# Minibinder design against a Variovorax ribonuclease HI family protein

The target was a ribonuclease HI family protein from an unclassified Variovorax, possibly a single domain of the full protein. The site was a stretch of surface formed largely by loops, and the binder was a helical minibinder of 70 residues.

Target sequence: MNESHWTLYCDGSAMPNPGRIGLGAVLTGPDGTRHELSVATHAIGCNNEAELKALTHGLEAAKALGATDVRAYSDNSVLVEQLGAKTAGAVKPIARLAHLFDDARTLLDSFDHVSVEWIPRHRNAQADALARSALGLEPKRVARFGKRGADLIRNKANSVQGKH

Starting binder sequence: QSFKEIYENLPMYILVARMFLRYEKDTSEEVKEIKKLARKILKTPKSNILKLLKLIQKFMKKLSKYYSNN

A model of the two together, with the target as the first chain:
Amino acid sequence: MNESHWTLYCDGSAMPNPGRIGLGAVLTGPDGTRHELSVATHAIGCNNEAELKALTHGLEAAKALGATDVRAYSDNSVLVEQLGAKTAGAVKPIARLAHLFDDARTLLDSFDHVSVEWIPRHRNAQADALARSALGLEPKRVARFGKRGADLIRNKANSVQGKH
Amino acid sequence: QSFKEIYENLPMYILVARMFLRYEKDTSEEVKEIKKLARKILKTPKSNILKLLKLIQKFMKKLSKYYSNN
């Protein structure tokens, strides 16, 4: 039997930049079942915030589906550097986003095994398309594999709009 | 942002102004100034397109600085 791990590809988009944040993710379970996230949020922000929110929404969806082991991939080197550091303070925090990164680290720590790894942009095309499609930019590039994932992610987007 | 880019994506820029007014709760003087621009954008008819583009460009410049500093 293969190891019981999930894979998560995530990307965020802000249009304009700064602007409305759209989130995209592809979550694949150990049995190969794919779940897609394509969410237009009510948040305004820049690229790094959008990418971070896409990661945390994807991880929350994975946890809601019972994942304990996740390999997450992002094409955002800042995000991976900030979350890949072994200890707090090993990397200079982005002050504006420190709060969100702290929450992300708490979420990552809640998994039995988790990694956040960098990938080049061309290997993240589906997540990018989903994020852009959420904002009305590239609808034909979105692959639809199941409504289950979309419904789950849509509900989470409403809950992670923050306290405002 | 160039006037061409703003014009070609005008609904998205207007949406950001509306969202900022609705969802931003900060009461700092910087935010109040950005909200004033957002309100002017929403009150400017599309028939006065040059004024609208100038307002959006100024709004986006201040918004970019706000998100860089926060």

In the starting model, binder helix 1 lay across the target's Met15 to Arg20 segment and the loop carrying His42 and Ile44. Helix 3 covered target Pro18, and the binder's tail reached target Arg96. None of these binders was made or assayed, so all structures and outcomes are predictions.

## 1. p.Leu63Tyr

The first mutant put tyrosine in place of binder Leu63, a helix 3 residue resting on target Pro18. The modelled interaction became far weaker, and the starting design remained the current lead. No reliable binding geometry emerged, perhaps because the larger ring could not fit where leucine had met the proline.

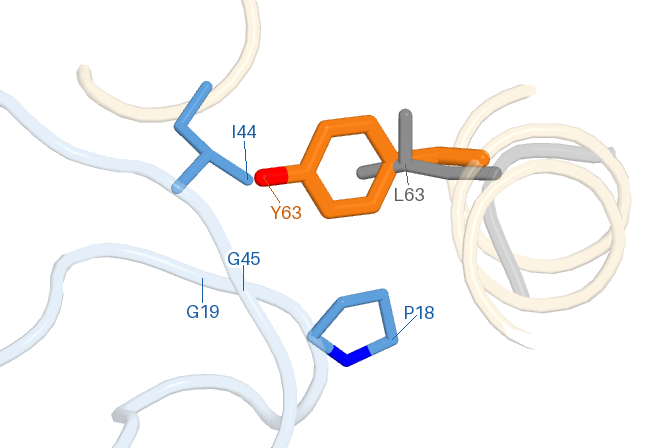
The p.Leu63Tyr swap overlaid on the earlier pose, with the old side chain gray, the new one orange, and target Pro18, Gly19, Ile44 and Gly45 blue. The close-ups each come from a single predicted structure, whose polar contacts are dashed; the text counts only contacts that most of the models share.

## 2. p.Leu15His and p.Val16Ile

In binder helix 1, Leu15 grazed target Arg20, while Val16 sat against target Pro16, Gly19 and Ile44. Swapping both gave a large predicted loss. The binder could not be placed with confidence. Isoleucine may have crowded a snug spot, or histidine may have unsettled the helix, but the effects were not separated.

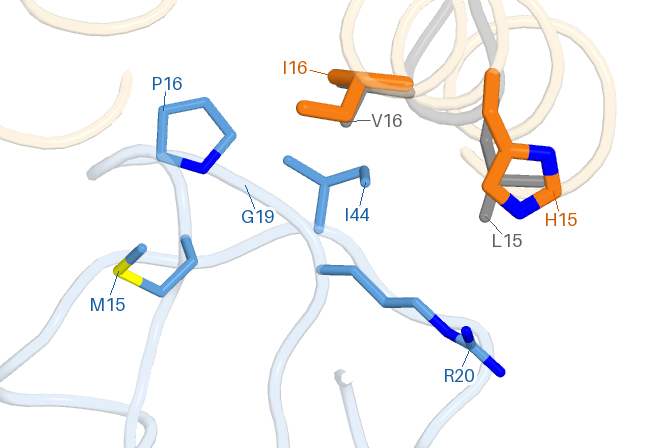
The p.Leu15His and p.Val16Ile swaps beside target Met15, Pro16, Gly19, Arg20 and Ile44.

## 3. p.Leu63Ser and p.Tyr67Arg

Binder Leu63 and Tyr67, a turn apart in helix 3, both touched target Pro18. Tyr67 also covered target Ile44 and Gly45, hydrogen-bonded to the Ile44 backbone, and bonded through its own backbone to target Arg96. The pair of swaps was predicted to be strongly deleterious. No dependable complex formed, plausibly because a small polar residue and a charged one replaced much of the nonpolar cover over Pro18.

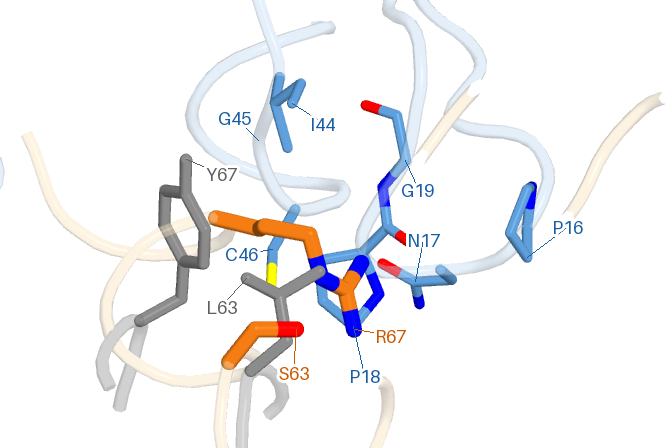
The p.Leu63Ser and p.Tyr67Arg swaps overlaid on the earlier pose, near target Pro18, Ile44 and Gly45.

## 4. p.Phe20Arg and p.Leu63Gln

This mutant changed binder Phe20, which leaned from helix 1 onto target Ile44, together with Leu63 over target Pro18. It underperformed badly in silico, and its placement was uncertain. Polar glutamine probably suited the proline ring less well than leucine, though the new arginine could also have contributed.

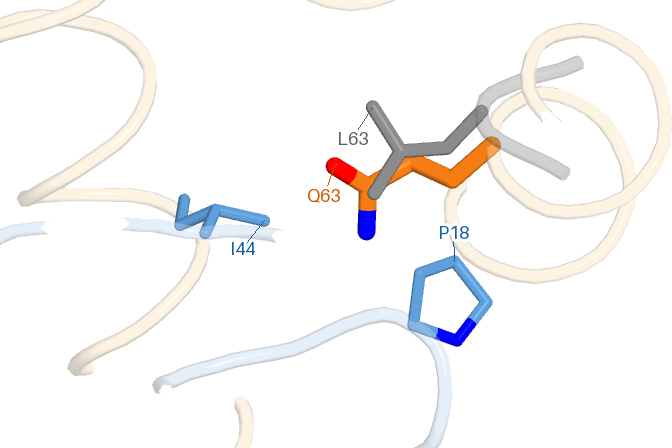
The p.Leu63Gln swap with target Pro18 and Ile44.

## 5. p.Asn9Thr and p.Met19Asp

Along binder helix 1, Asn9 brushed target Met15, and Met19 lay across target Arg20, His42 and Ile44. The predicted effect of replacing them was negative. The model gave no trustworthy contacts. Short, charged aspartate may have been unable to reproduce methionine's packing, even with an arginine nearby, and threonine's share was unknown.

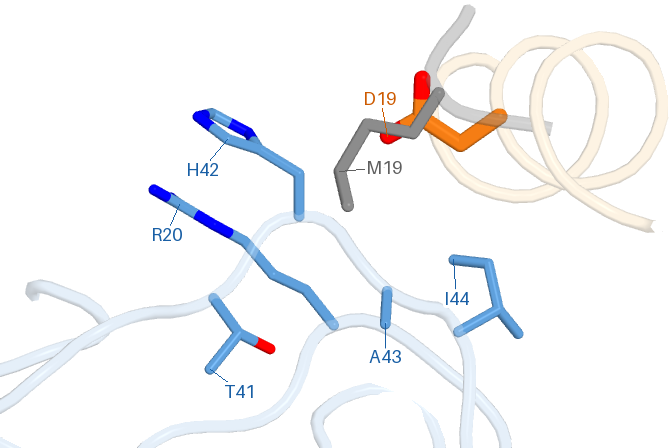
The p.Met19Asp swap facing target Arg20, His42 and Ile44.

## 6. p.Met19Arg

Here binder Met19, the partner of target Arg20, His42 and Ile44, was swapped alone. The modelled interaction weakened. Arginine still touched His42 and Ile44 and formed hydrogen bonds to His42, including its backbone, but the Arg20 contact disappeared. Elsewhere, binder Met12 gained target Pro16, while binder Phe20 lost target Ile44. The new bonds apparently did not repay the lost packing and the cost of a positive charge near Arg20.

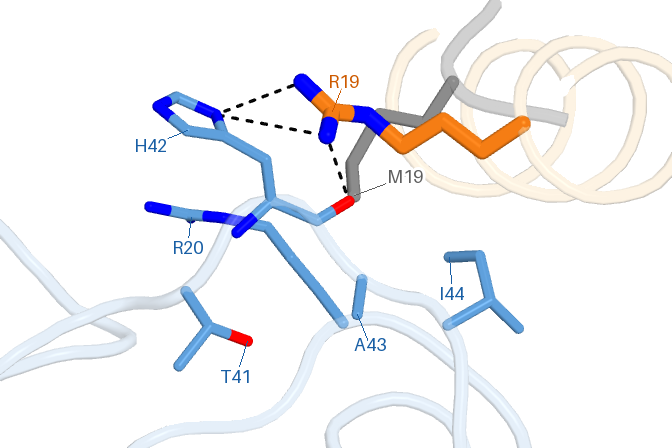
The p.Met19Arg swap alongside target Arg20, His42 and Ile44.

## 7. p.Met60Lys

Binder Met60, in helix 3, spanned target Pro16 and Pro18. Lysine there brought a predicted loss and left the binding mode unresolved. Although similarly long and flexible, lysine ends in a charge, which was probably costly to hold against nonpolar proline rings.

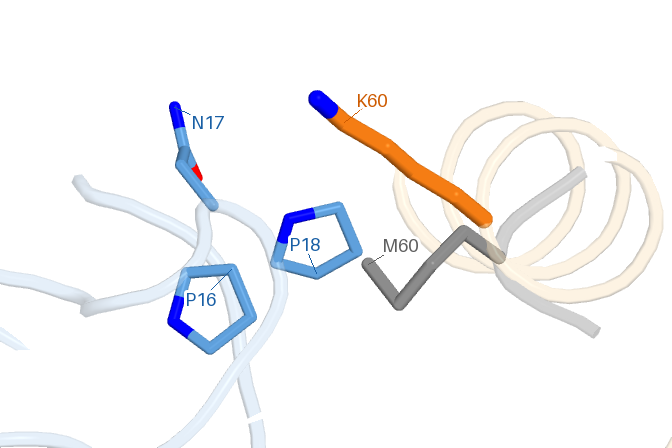
The p.Met60Lys swap next to target Pro16, Asn17 and Pro18.

## 8. p.Met12Tyr

Binder Met12, in helix 1, contacted target Met15 and Leu137. Tyrosine there was predicted to be beneficial, and this mutant became the current lead. The new residue kept both contacts and added a hydrogen bond to the backbone of target Gly136. The gain likely came from adding a polar anchor without giving up hydrophobic packing, a combination that tyrosine's ring and hydroxyl can provide.

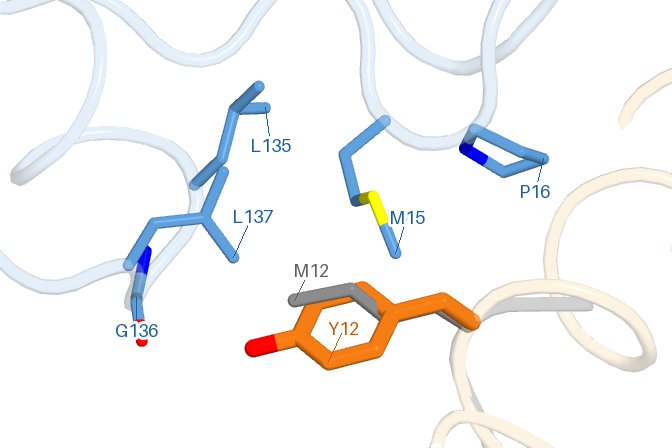
The p.Met12Tyr swap with target Met15, Gly136 and Leu137.

## 9. p.Leu63Asp and p.Asn69Asp

Aspartate replaced both binder Leu63, on target Pro18, and Asn69, a tail residue with no persistent target contact. Relative to the current lead, the predicted effect was strongly negative. No convincing arrangement was found. Burying a charge against Pro18 seemed the likelier cause, given the earlier mutants at position 63, although neither swap was examined alone.

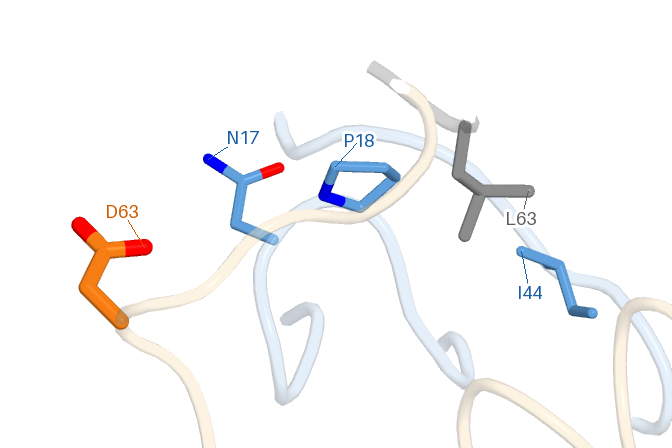
The p.Leu63Asp swap overlaid on the earlier pose, near target Asn17, Pro18 and Ile44.

## 10. p.Glu5Trp and p.Asn9Pro

In helix 1 of the current lead, Glu5 skimmed target Met15 and Asn9 rested against it. A large predicted loss followed their replacement. Neither new residue held a steady contact, and although binder Glu8 picked up Met15, binder Tyr12 lost its hydrogen bond to target Gly136. Proline lacks the backbone hydrogen that a helix uses for bonding, so it may have distorted this stretch, but tryptophan could not be excluded as a cause.

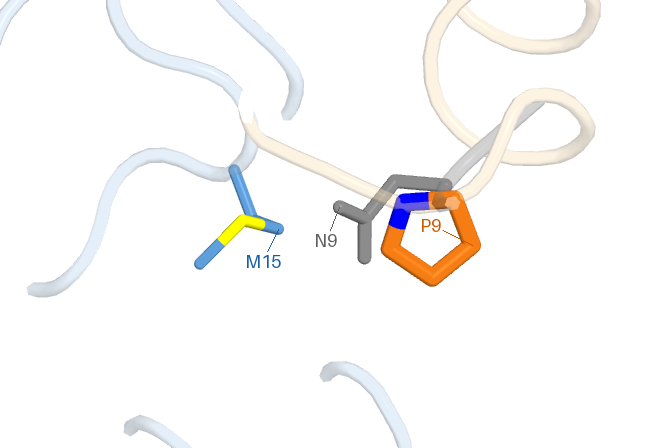
The p.Asn9Pro swap beside target Met15.

## 11. p.Phe20Ala and p.Asn69Trp

This mutant shrank binder Phe20, which touched target Ile44, and enlarged binder Asn69, which had no steady partner. It outperformed the current lead in silico and took its place, carrying Tyr12 forward. Ala20 only grazed Ile44, whereas Trp69 nestled among target Cys46, Asn48, Glu49, Leu52, Leu97 and Phe101. Binder Tyr66 also gained contact with target Arg96, and the backbone of binder Ser68 hydrogen-bonded to it. Burial of the broad indole ring in a partly hydrophobic pocket was a plausible explanation, but the gain belonged to the two swaps jointly.

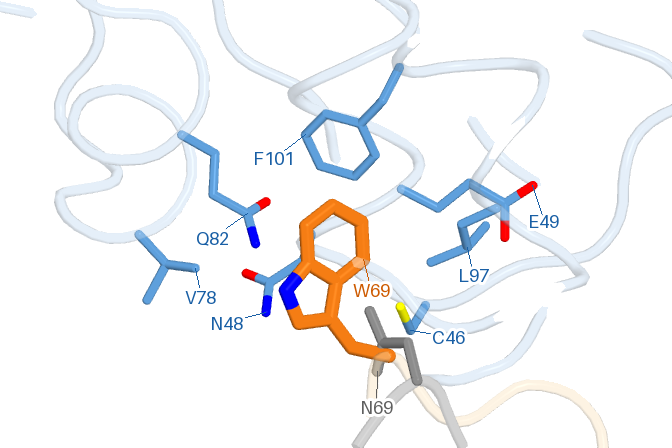
The p.Asn69Trp swap among target Cys46, Asn48, Glu49, Leu97 and Phe101.

## 12. p.Met19Ile and p.Tyr67Lys

Binder Met19 still met target Arg20, His42 and Ile44, while binder Tyr67 lay against target Pro18, Ile44, Gly45 and Arg96. With both swapped, the modelled interaction was much weaker and the complex poorly defined. Branched isoleucine and charged lysine may have disturbed the packing around Ile44 from both helices at once.

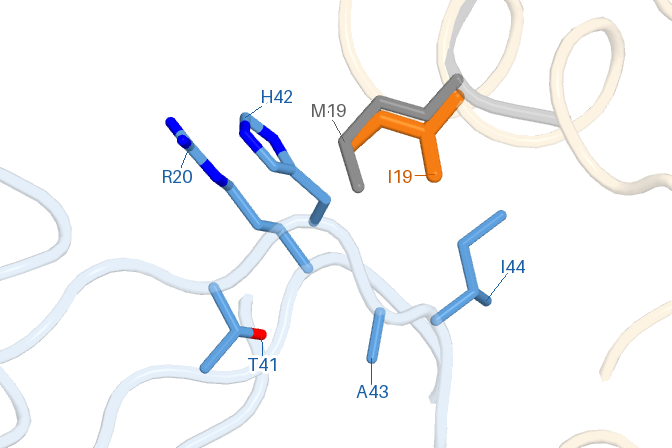
The p.Met19Ile swap overlaid on the earlier pose, near target Arg20, His42 and Ile44.

## 13. p.Val16Ala

Alanine replaced binder Val16, the helix 1 residue touching target Pro16, Gly19 and Ile44. The swap was predicted to be deleterious. Alanine reached only Pro16, and binder Ser68 lost its backbone bond to target Arg96, although binder Met19 gained target Ala43 and binder Trp69 gained target Val78. Valine's methyl groups probably filled space between the target loops that alanine left empty.

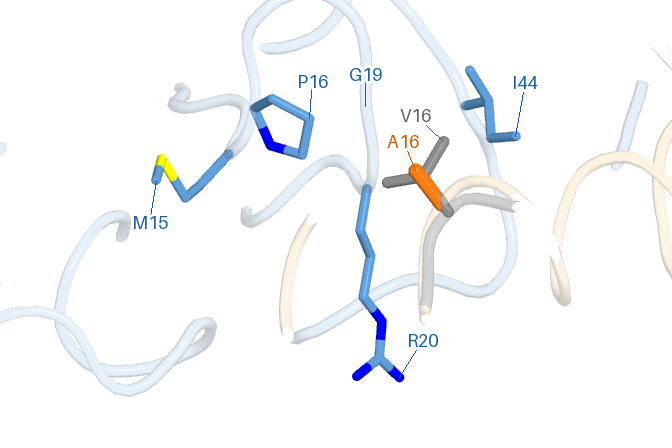
The p.Val16Ala swap facing target Pro16, Gly19 and Ile44.

## 14. p.Tyr67His

Binder Tyr67 covered target Pro18, Ile44, Gly45 and Arg96, and its backbone bonded to Arg96. The histidine mutant underperformed by a wide margin in silico, with no credible placement on the target. Aromatic character alone seemed insufficient, since histidine's smaller, more polar ring offers less surface for packing.

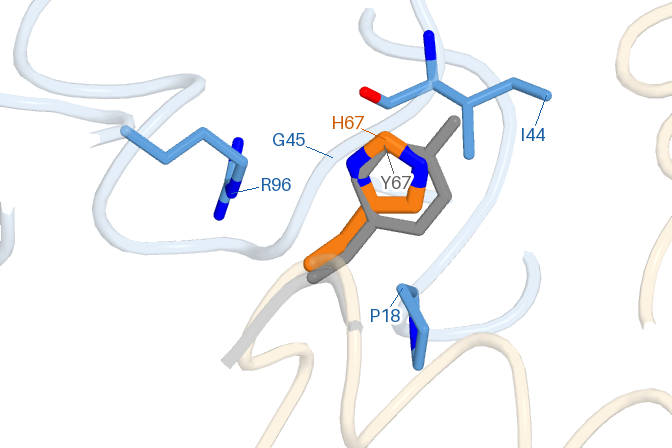
The p.Tyr67His swap overlaid on the earlier pose, with target Pro18, Ile44, Gly45 and Arg96.

## 15. p.Tyr23Phe and p.Ser68Ala

Each swap removed a hydroxyl, one from binder Tyr23, which touched target His42 from helix 1, and one from Ser68 in the tail, whose backbone bonded to target Arg96. The result was a predicted loss. Ala68 kept the backbone bond, but Phe23 had no stable target contact. That pointed toward the lost His42 contact without isolating it as the cause.

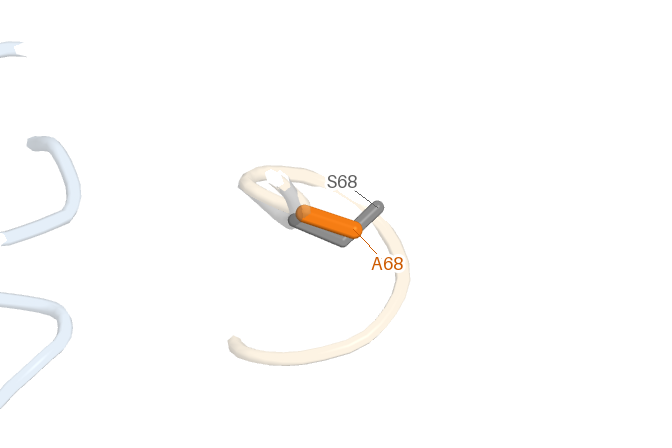
The p.Ser68Ala swap, with no target residue near enough to be drawn.

## 16. p.Leu63Pro and p.Ser68Val

These swaps altered binder Leu63, over target Pro18, and Ser68, the backbone partner of target Arg96. Their predicted effect was sharply negative, and no contacts could be assigned with confidence. Proline may have bent helix 3 while removing leucine's packing, and valine may have restricted the tail.

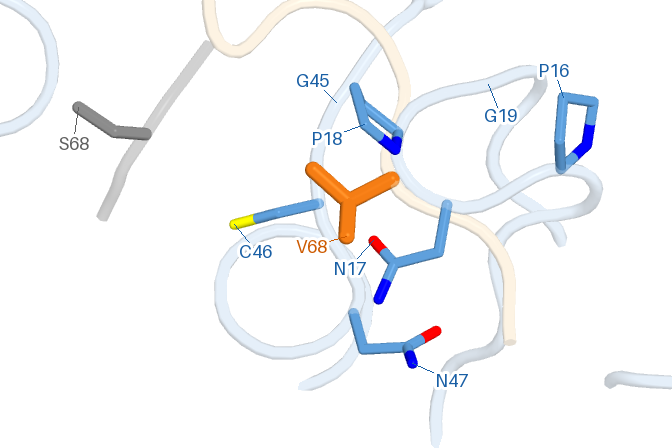
The p.Ser68Val swap overlaid on the earlier pose, near target Pro18, Gly45, Cys46 and Asn47.

## The best design and what the predictions favored

Mutant 11 was the overall best, combining p.Met12Tyr, p.Phe20Ala and p.Asn69Trp. It far outperformed the starting design in silico, and its interface was modelled with confidence.

Final binder sequence: QSFKEIYENLPYYILVARMALRYEKDTSEEVKEIKKLARKILKTPKSNILKLLKLIQKFMKKLSKYYSWN

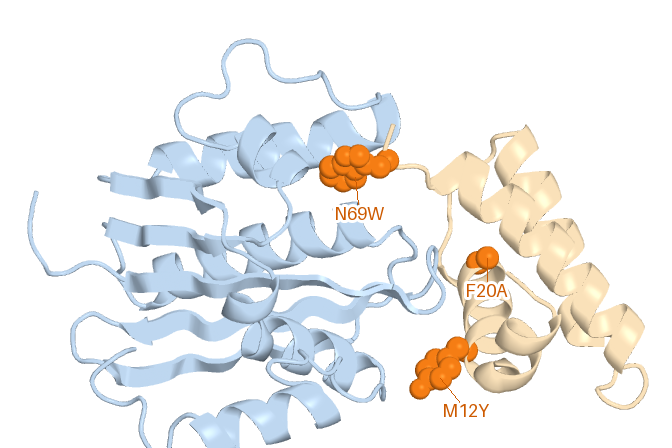
The whole final complex, with the target pale blue, the binder pale orange and the side chains that differ from the start as orange spheres.

The predictions favored a closely fitted, uncharged core over target Pro16, Pro18 and Ile44. On the binder, that meant compact valine at 16, flexible methionine at 60, leucine at 63 and a broad tyrosine ring at 67. Beside target His42, they preferred methionine at 19 and, less certainly, tyrosine at 23.

Around that core, they favored tyrosine at 12, which joined packing to a hydrogen bond with target Gly136. They also favored tryptophan at 69, reaching target Leu52, Leu97 and Phe101, in combination with alanine at 20. The backbone of binder residues 66 to 68 held target Arg96 in the final model.

The predictions argued against charge at binder positions 19 and 60, smaller side chains at 16 or 67, and probably proline within the contacting helices. Every mutant that replaced Leu63 showed a large predicted loss, although only tyrosine was tried there alone.